Mutating a minibinder against the sulfurtransferase subunit TusB

The target was TusB, a sulfurtransferase complex subunit from Halomonadaceae, with this sequence: MLHILNKPPHSDAAVQMLNALSNGDSVVLIEDGVQAALYPEWQGWATSAASIFMLAEDAISRGIHSIAITHGLPLIEMDGFVALTEQHEQIISWY

The starting design was an 86-residue minibinder: GAEEVIELIKKEGFRVHRIYFFFEKPGDYKLLILLFNPENREARVIRVSSKEEGERVIDEIAKIQPDEVVRYSIEEKGKTIRIKLN

The target site included a strand running from Gln90 to Trp94 and ending in Tyr95, with Ile4, Asn6 and Glu31 nearby. Helices supplied the nonpolar Met78, Phe81 and Val82, the polar Thr85, and the charged Glu57, Asp58, Arg62 and Glu86. At the start, binder Arg41 and Ala43 formed backbone hydrogen bonds with target Ser93 and Ile91, while binder Tyr20, Phe22 and Leu32 lay against the helices.

Every structure and every shift in binding described here came from computation, and none was checked by experiment. Each candidate was made by mutating the best binder so far, the incumbent, and was compared with it.

The first candidate carried Glu42→Pro, in a binder loop where the glutamate grazed target Ile91 and Ile92. It was far inferior by the score, and no reliable bound arrangement emerged. Position 42 lay between the residues that paired with the target's backbone, so proline's rigid ring may have distorted that pairing.

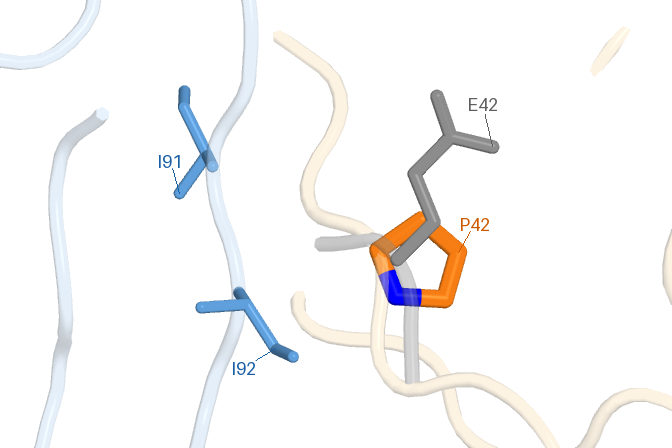
Glu42→Pro near target Ile91 and Ile92, with the old side chain in gray, the new one in orange and target residues in blue. Dashes in these pictures mark polar contacts in a single prediction; the text counts only contacts that most of the models share.

Val45→Asn altered a residue in the binder's third strand that rested against target Thr85. Computed binding went down. Asparagine still met Thr85, but binder Tyr20 lost its hydrogen bond to target Asp58. Valine is nonpolar and favors strands, and asparagine probably served less well on both counts.

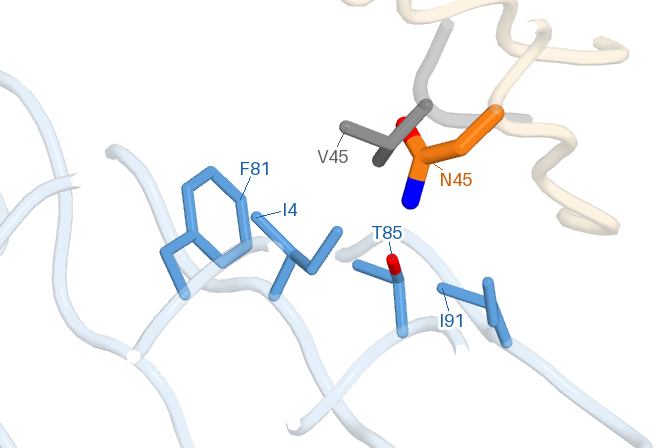
Val45→Asn with target Ile4, Phe81, Thr85 and Ile91.

The next candidate combined His17→Tyr, Glu24→Ile and Phe36→Lys. In the first strand, His17 had hydrogen-bonded to target Asn6 and Glu31, while Glu24 had no lasting partner. Phe36, in a loop, had leaned on target Tyr95. The combination was predicted to weaken binding greatly. The complex could not be modelled with confidence, and no single mutation could be blamed.

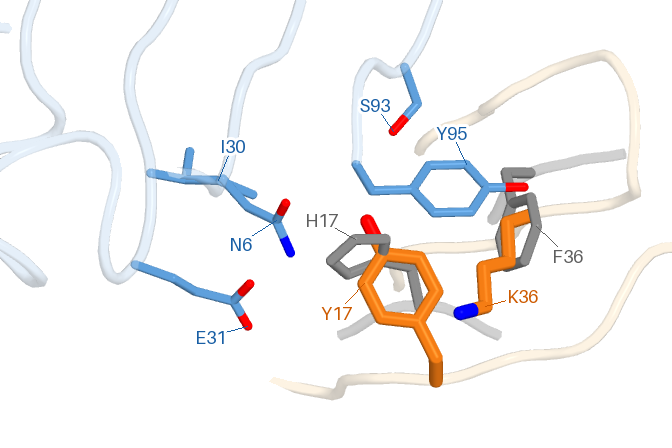
His17→Tyr and Phe36→Lys, laid onto the incumbent's pose, with target Asn6, Ile30, Glu31, Ser93 and Tyr95.

His17→Tyr and Glu24→Ile were then joined by Leu35→Pro, at a second-strand position that, like Glu24, had no consistent contact with the target. This candidate was superior by the score and became the incumbent. The binder shifted on the target. Tyr17 hydrogen-bonded to target Ser93 in place of histidine's partners, Ile24 brushed target Val82, and Pro35 brushed target Ser93 and Tyr95. Binder Tyr20 and Phe22 both reached target Phe81, and binder Lys30 bonded to the backbone of target Thr85. The new seating may have improved the nonpolar fit, though the credit belonged to the mutations as a set.

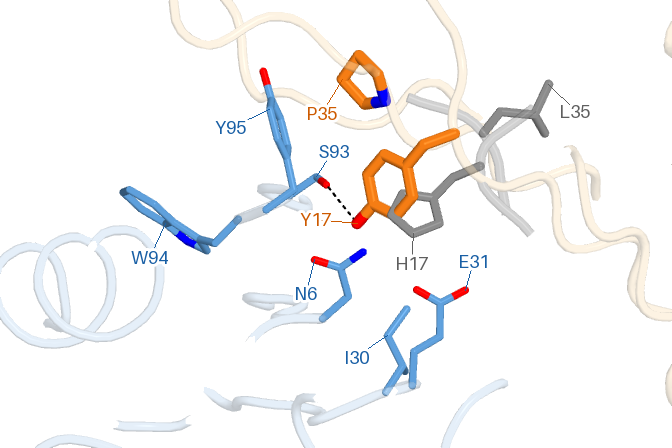
His17→Tyr and Leu35→Pro with target Asn6, Ile30, Glu31, Ser93, Trp94 and Tyr95.

Arg82→Leu replaced a fifth-strand residue that formed salt bridges with target Glu57 and Asp58. Computed binding stayed about level, and the incumbent remained. Leucine settled against target Met78, so a nonpolar contact apparently made up for the lost charge pairs.

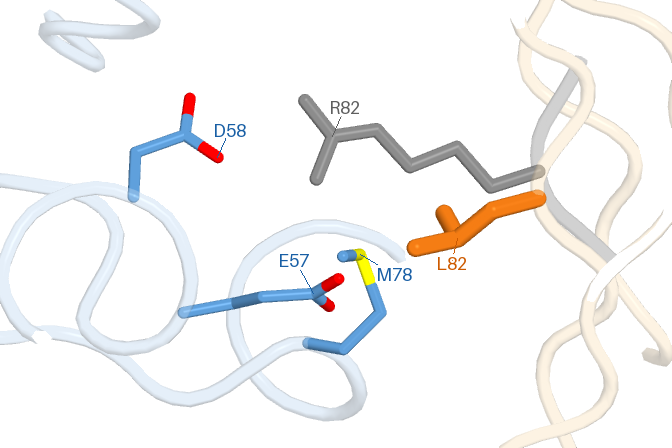
Arg82→Leu with target Glu57, Asp58 and Met78.

Arg18→Lys, Glu42→Asp and Glu75→Arg came together. Arg18, in the first strand, had a salt bridge with target Glu31, Glu42 lay against target Ile92, and the loop residue Glu75 had no regular partner. The candidate was roughly equal by the score and was set aside. Lys18 kept the salt bridge, Asp42 hydrogen-bonded to target Gln90, and Arg75 stayed free, while binder Arg82 lost its salt bridges. The changes may have been individually mild or may have cancelled.

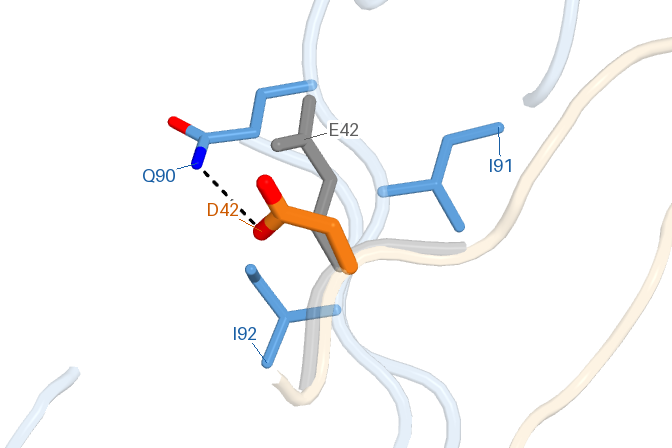
Glu42→Asp with target Gln90, Ile91 and Ile92.

Asn37→Trp changed a loop residue whose backbone hydrogen-bonded to target Tyr95. It was predicted to leave binding much as it was, and was not adopted. Tryptophan kept that bond and its ring found no partner, which suggested that the side chain mattered little here.

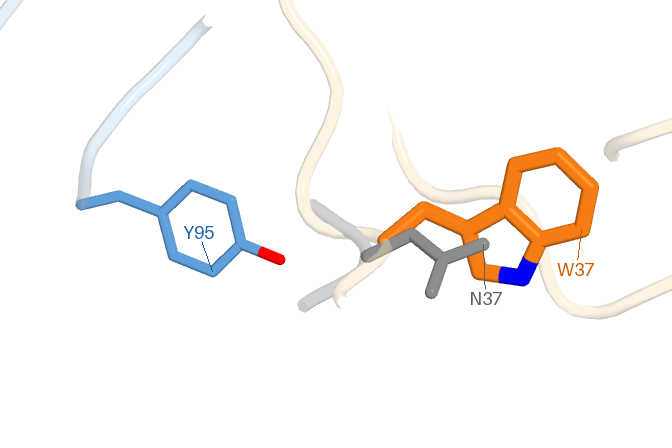
Asn37→Trp beside target Tyr95.

Arg18→Glu reversed the charge of the residue that lay against target Glu31 and formed a salt bridge with it. Computed binding went up, and this candidate became the incumbent. Glu18 now sat near Glu31, a pairing that would ordinarily repel, while binder Tyr20 gained contact with target Met78. That gain may have helped, but the contacts did not really explain the result.

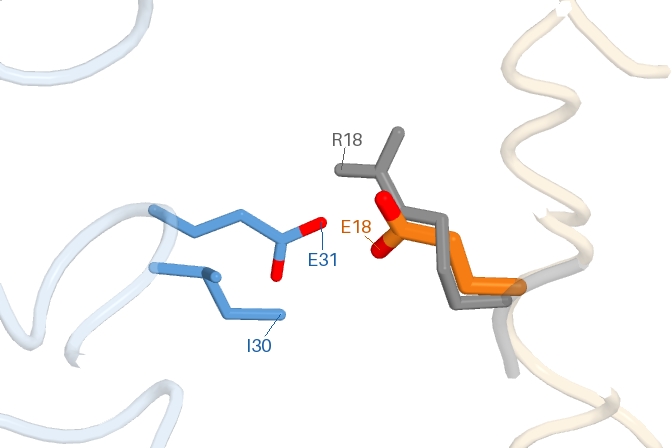
Arg18→Glu with target Ile30 and Glu31.

Leu34→Gln changed a second-strand residue nestled against target Ile4. The mutation was predicted to weaken binding sharply. Glutamine hydrogen-bonded to target Ser93, while binder Tyr17 left target Ser93 and Tyr95 for Asn6 and Glu31. Binder Arg41 also lost its bond to target Gln16. The new polar contacts seemed a poor exchange for a hydrophobic one, perhaps because an amide must shed water to sit there.

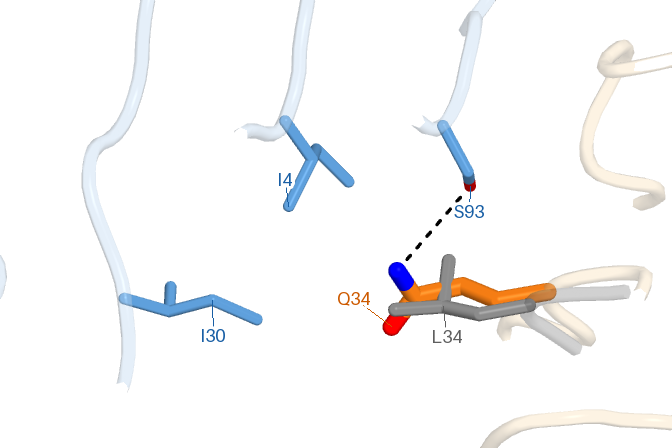
Leu34→Gln with target Ile4, Ile30 and Ser93.

Arg82→Asn returned to the arginine paired with target Glu57 and Asp58. The candidate was inferior by the score. Asparagine managed a hydrogen bond to Glu57, and binder Arg71 took up a salt bridge with Asp58. A short, neutral amide offered neither arginine's charge nor leucine's contact with target Met78, which may be why it fared worse, although leucine had been tried on an earlier incumbent.

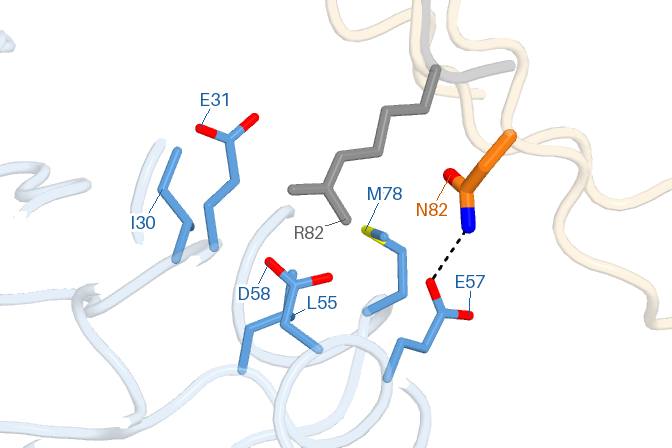
Arg82→Asn with target Ile30, Glu31, Leu55, Glu57, Asp58 and Met78.

Val45→Met lengthened a side chain that by now only skimmed target Ile91. Computed binding fell. Methionine made fuller contact with Ile91, but binder Lys30, Arg41 and Glu42 lost contacts with target Thr85, Gln16 and Ile92, respectively. Together with the asparagine result, this suggested a position suited to a compact, nonpolar, strand-favoring residue.

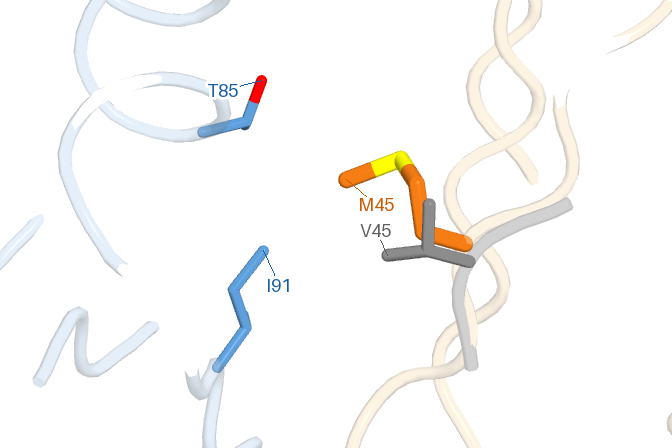
Val45→Met with target Thr85 and Ile91.

Lys77→Ala shortened a loop residue that lightly touched target Glu57. This was predicted to weaken binding. Alanine made only glancing contact with target Glu57 and Met78. Losing a positive charge near an acidic patch was a plausible cause, although the lysine had shown no salt bridge.

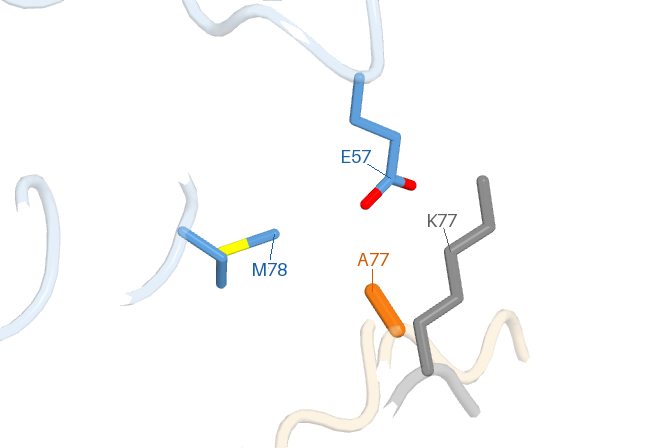
Lys77→Ala with target Glu57 and Met78.

Asp67→Glu affected a loop residue with no persistent target contact. Computed binding hardly moved, and the incumbent stood. Glutamate also stayed clear of the target and preserved the charge, so there was little for the interface to register.

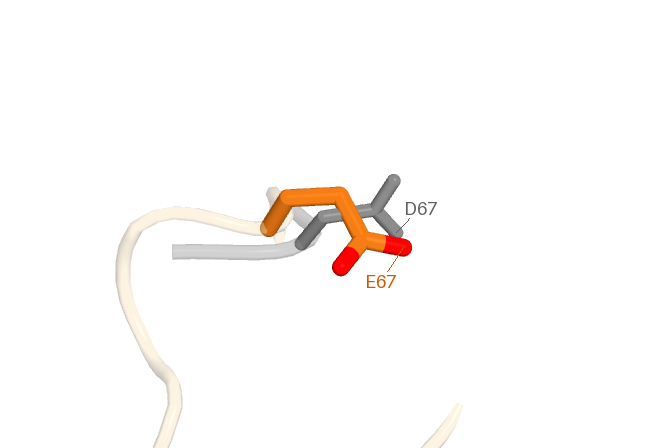
Asp67→Glu, with no target residue near enough to be shown.

Phe36→Lys was next tried alone, replacing the ring that leaned on target Tyr95. The candidate was superior by the score and took over as incumbent. Lysine lay against Tyr95 too. Its long carbon chain can cover an aromatic ring while its charged tip stays in water, but the unchanged contacts left the gain unexplained. The same mutation had been part of a far inferior candidate earlier, so its effect probably depended on the surrounding sequence and pose.

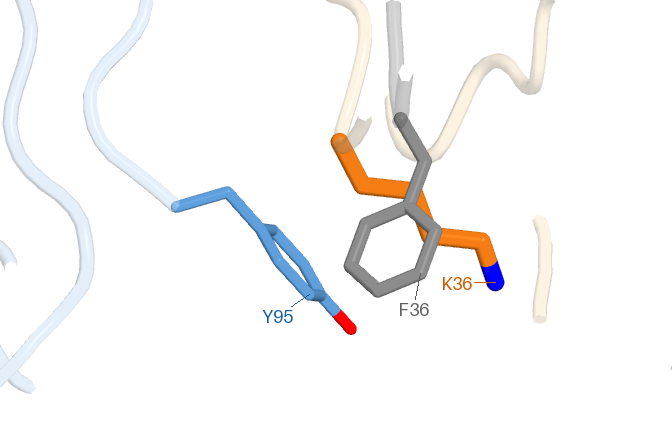
Phe36→Lys beside target Tyr95.

Glu18→Tyr, Glu75→Pro and Lys84→Arg were introduced together. Each old residue sat near a target residue of the same charge: Glu18 near Glu31, Glu75 near Glu57, and Lys84, in the fifth strand, near Arg62. Computed binding dropped steeply. Tyr18 just reached target Glu31, Pro75 met target Met78, and Arg84 had no stable partner, while binder Tyr20 lost its contact with Met78. The cost could not be assigned to one mutation, but removing apparent repulsions had not been enough to help.

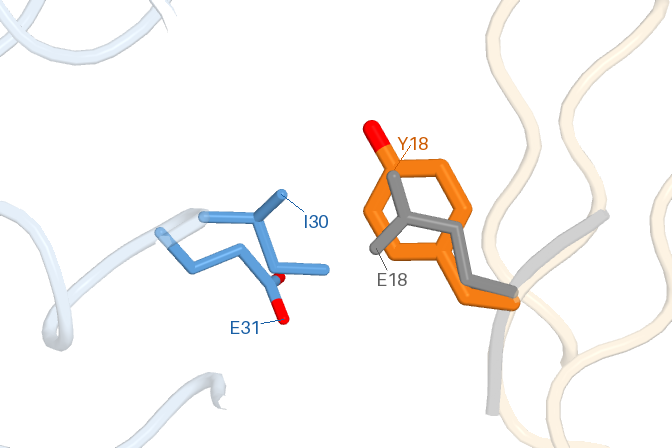
Glu18→Tyr with target Ile30 and Glu31.

Arg41→Asn replaced a loop residue that hydrogen-bonded to target Gln16, lay along target Ile92 and Trp94, and paired its backbone with target Ser93. The candidate was far inferior by the score. Asparagine kept the backbone pairing and also bonded to the Ser93 backbone, but lost the other partners. Arginine's length probably mattered, letting it cover nonpolar surface and still reach a polar group.

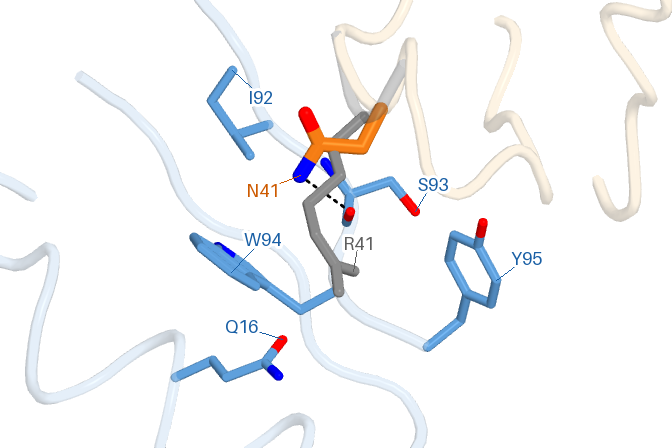
Arg41→Asn with target Gln16, Ile92, Ser93, Trp94 and Tyr95.

Lys30→Gln changed a second-strand residue that hydrogen-bonded to both the side chain and backbone of target Thr85 and formed a salt bridge with target Glu86. It was predicted to weaken binding. Glutamine retained only the bond to the Thr85 side chain, suggesting that lysine's charged tip had been useful at this spot.

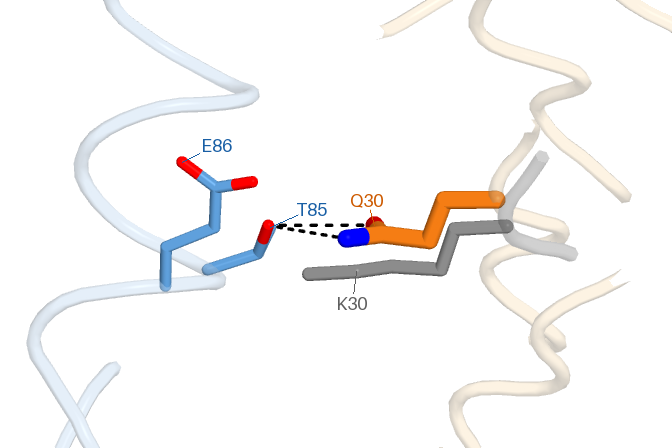
Lys30→Gln with target Thr85 and Glu86.

The best design overall was the incumbent carrying His17→Tyr, Arg18→Glu, Glu24→Ile, Leu35→Pro and Phe36→Lys. It was far superior to the starting design by the score, and its interface was predicted with confidence.

Its sequence was: GAEEVIELIKKEGFRVYEIYFFFIKPGDYKLLILPKNPENREARVIRVSSKEEGERVIDEIAKIQPDEVVRYSIEEKGKTIRIKLN

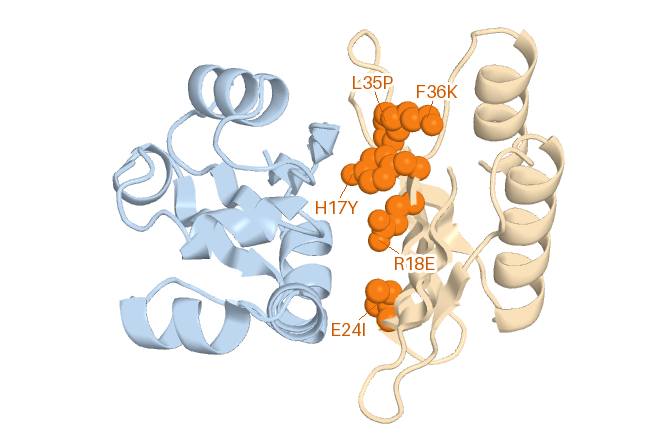
The whole final complex, with the target in pale blue, the binder in pale orange and the side chains that differ from the start as orange spheres.

Along the target's terminal strand, the predictions favored a binder that paired its backbone with Ile91 and Ser93 through positions 43 and 41. Binder position 41 called for a long side chain, arginine, to span target Ile92 and Trp94 and reach Gln16. Position 34 called for a hydrophobic leucine against target Ile4, and position 45 for a compact valine. Binder Tyr17 and Pro35, which arrived as a set with Ile24, met target Ser93, and in that setting lysine was preferred to phenylalanine at position 36, against target Tyr95.

On the target's helices, the favored design placed binder Tyr20 and Phe22 over Met78, Phe81 and Val82. The predictions preferred lysine at binder position 30, by target Thr85 and Glu86, and at 77, near target Glu57. Position 82 accepted arginine for the acidic pair or leucine for Met78. They disfavored proline at 42, amide side chains at 30, 34, 41, 45 and 82, methionine at 45, and alanine at 77. Charge matching alone was an unreliable guide, since glutamate at binder position 18 was favored over arginine even beside target Glu31.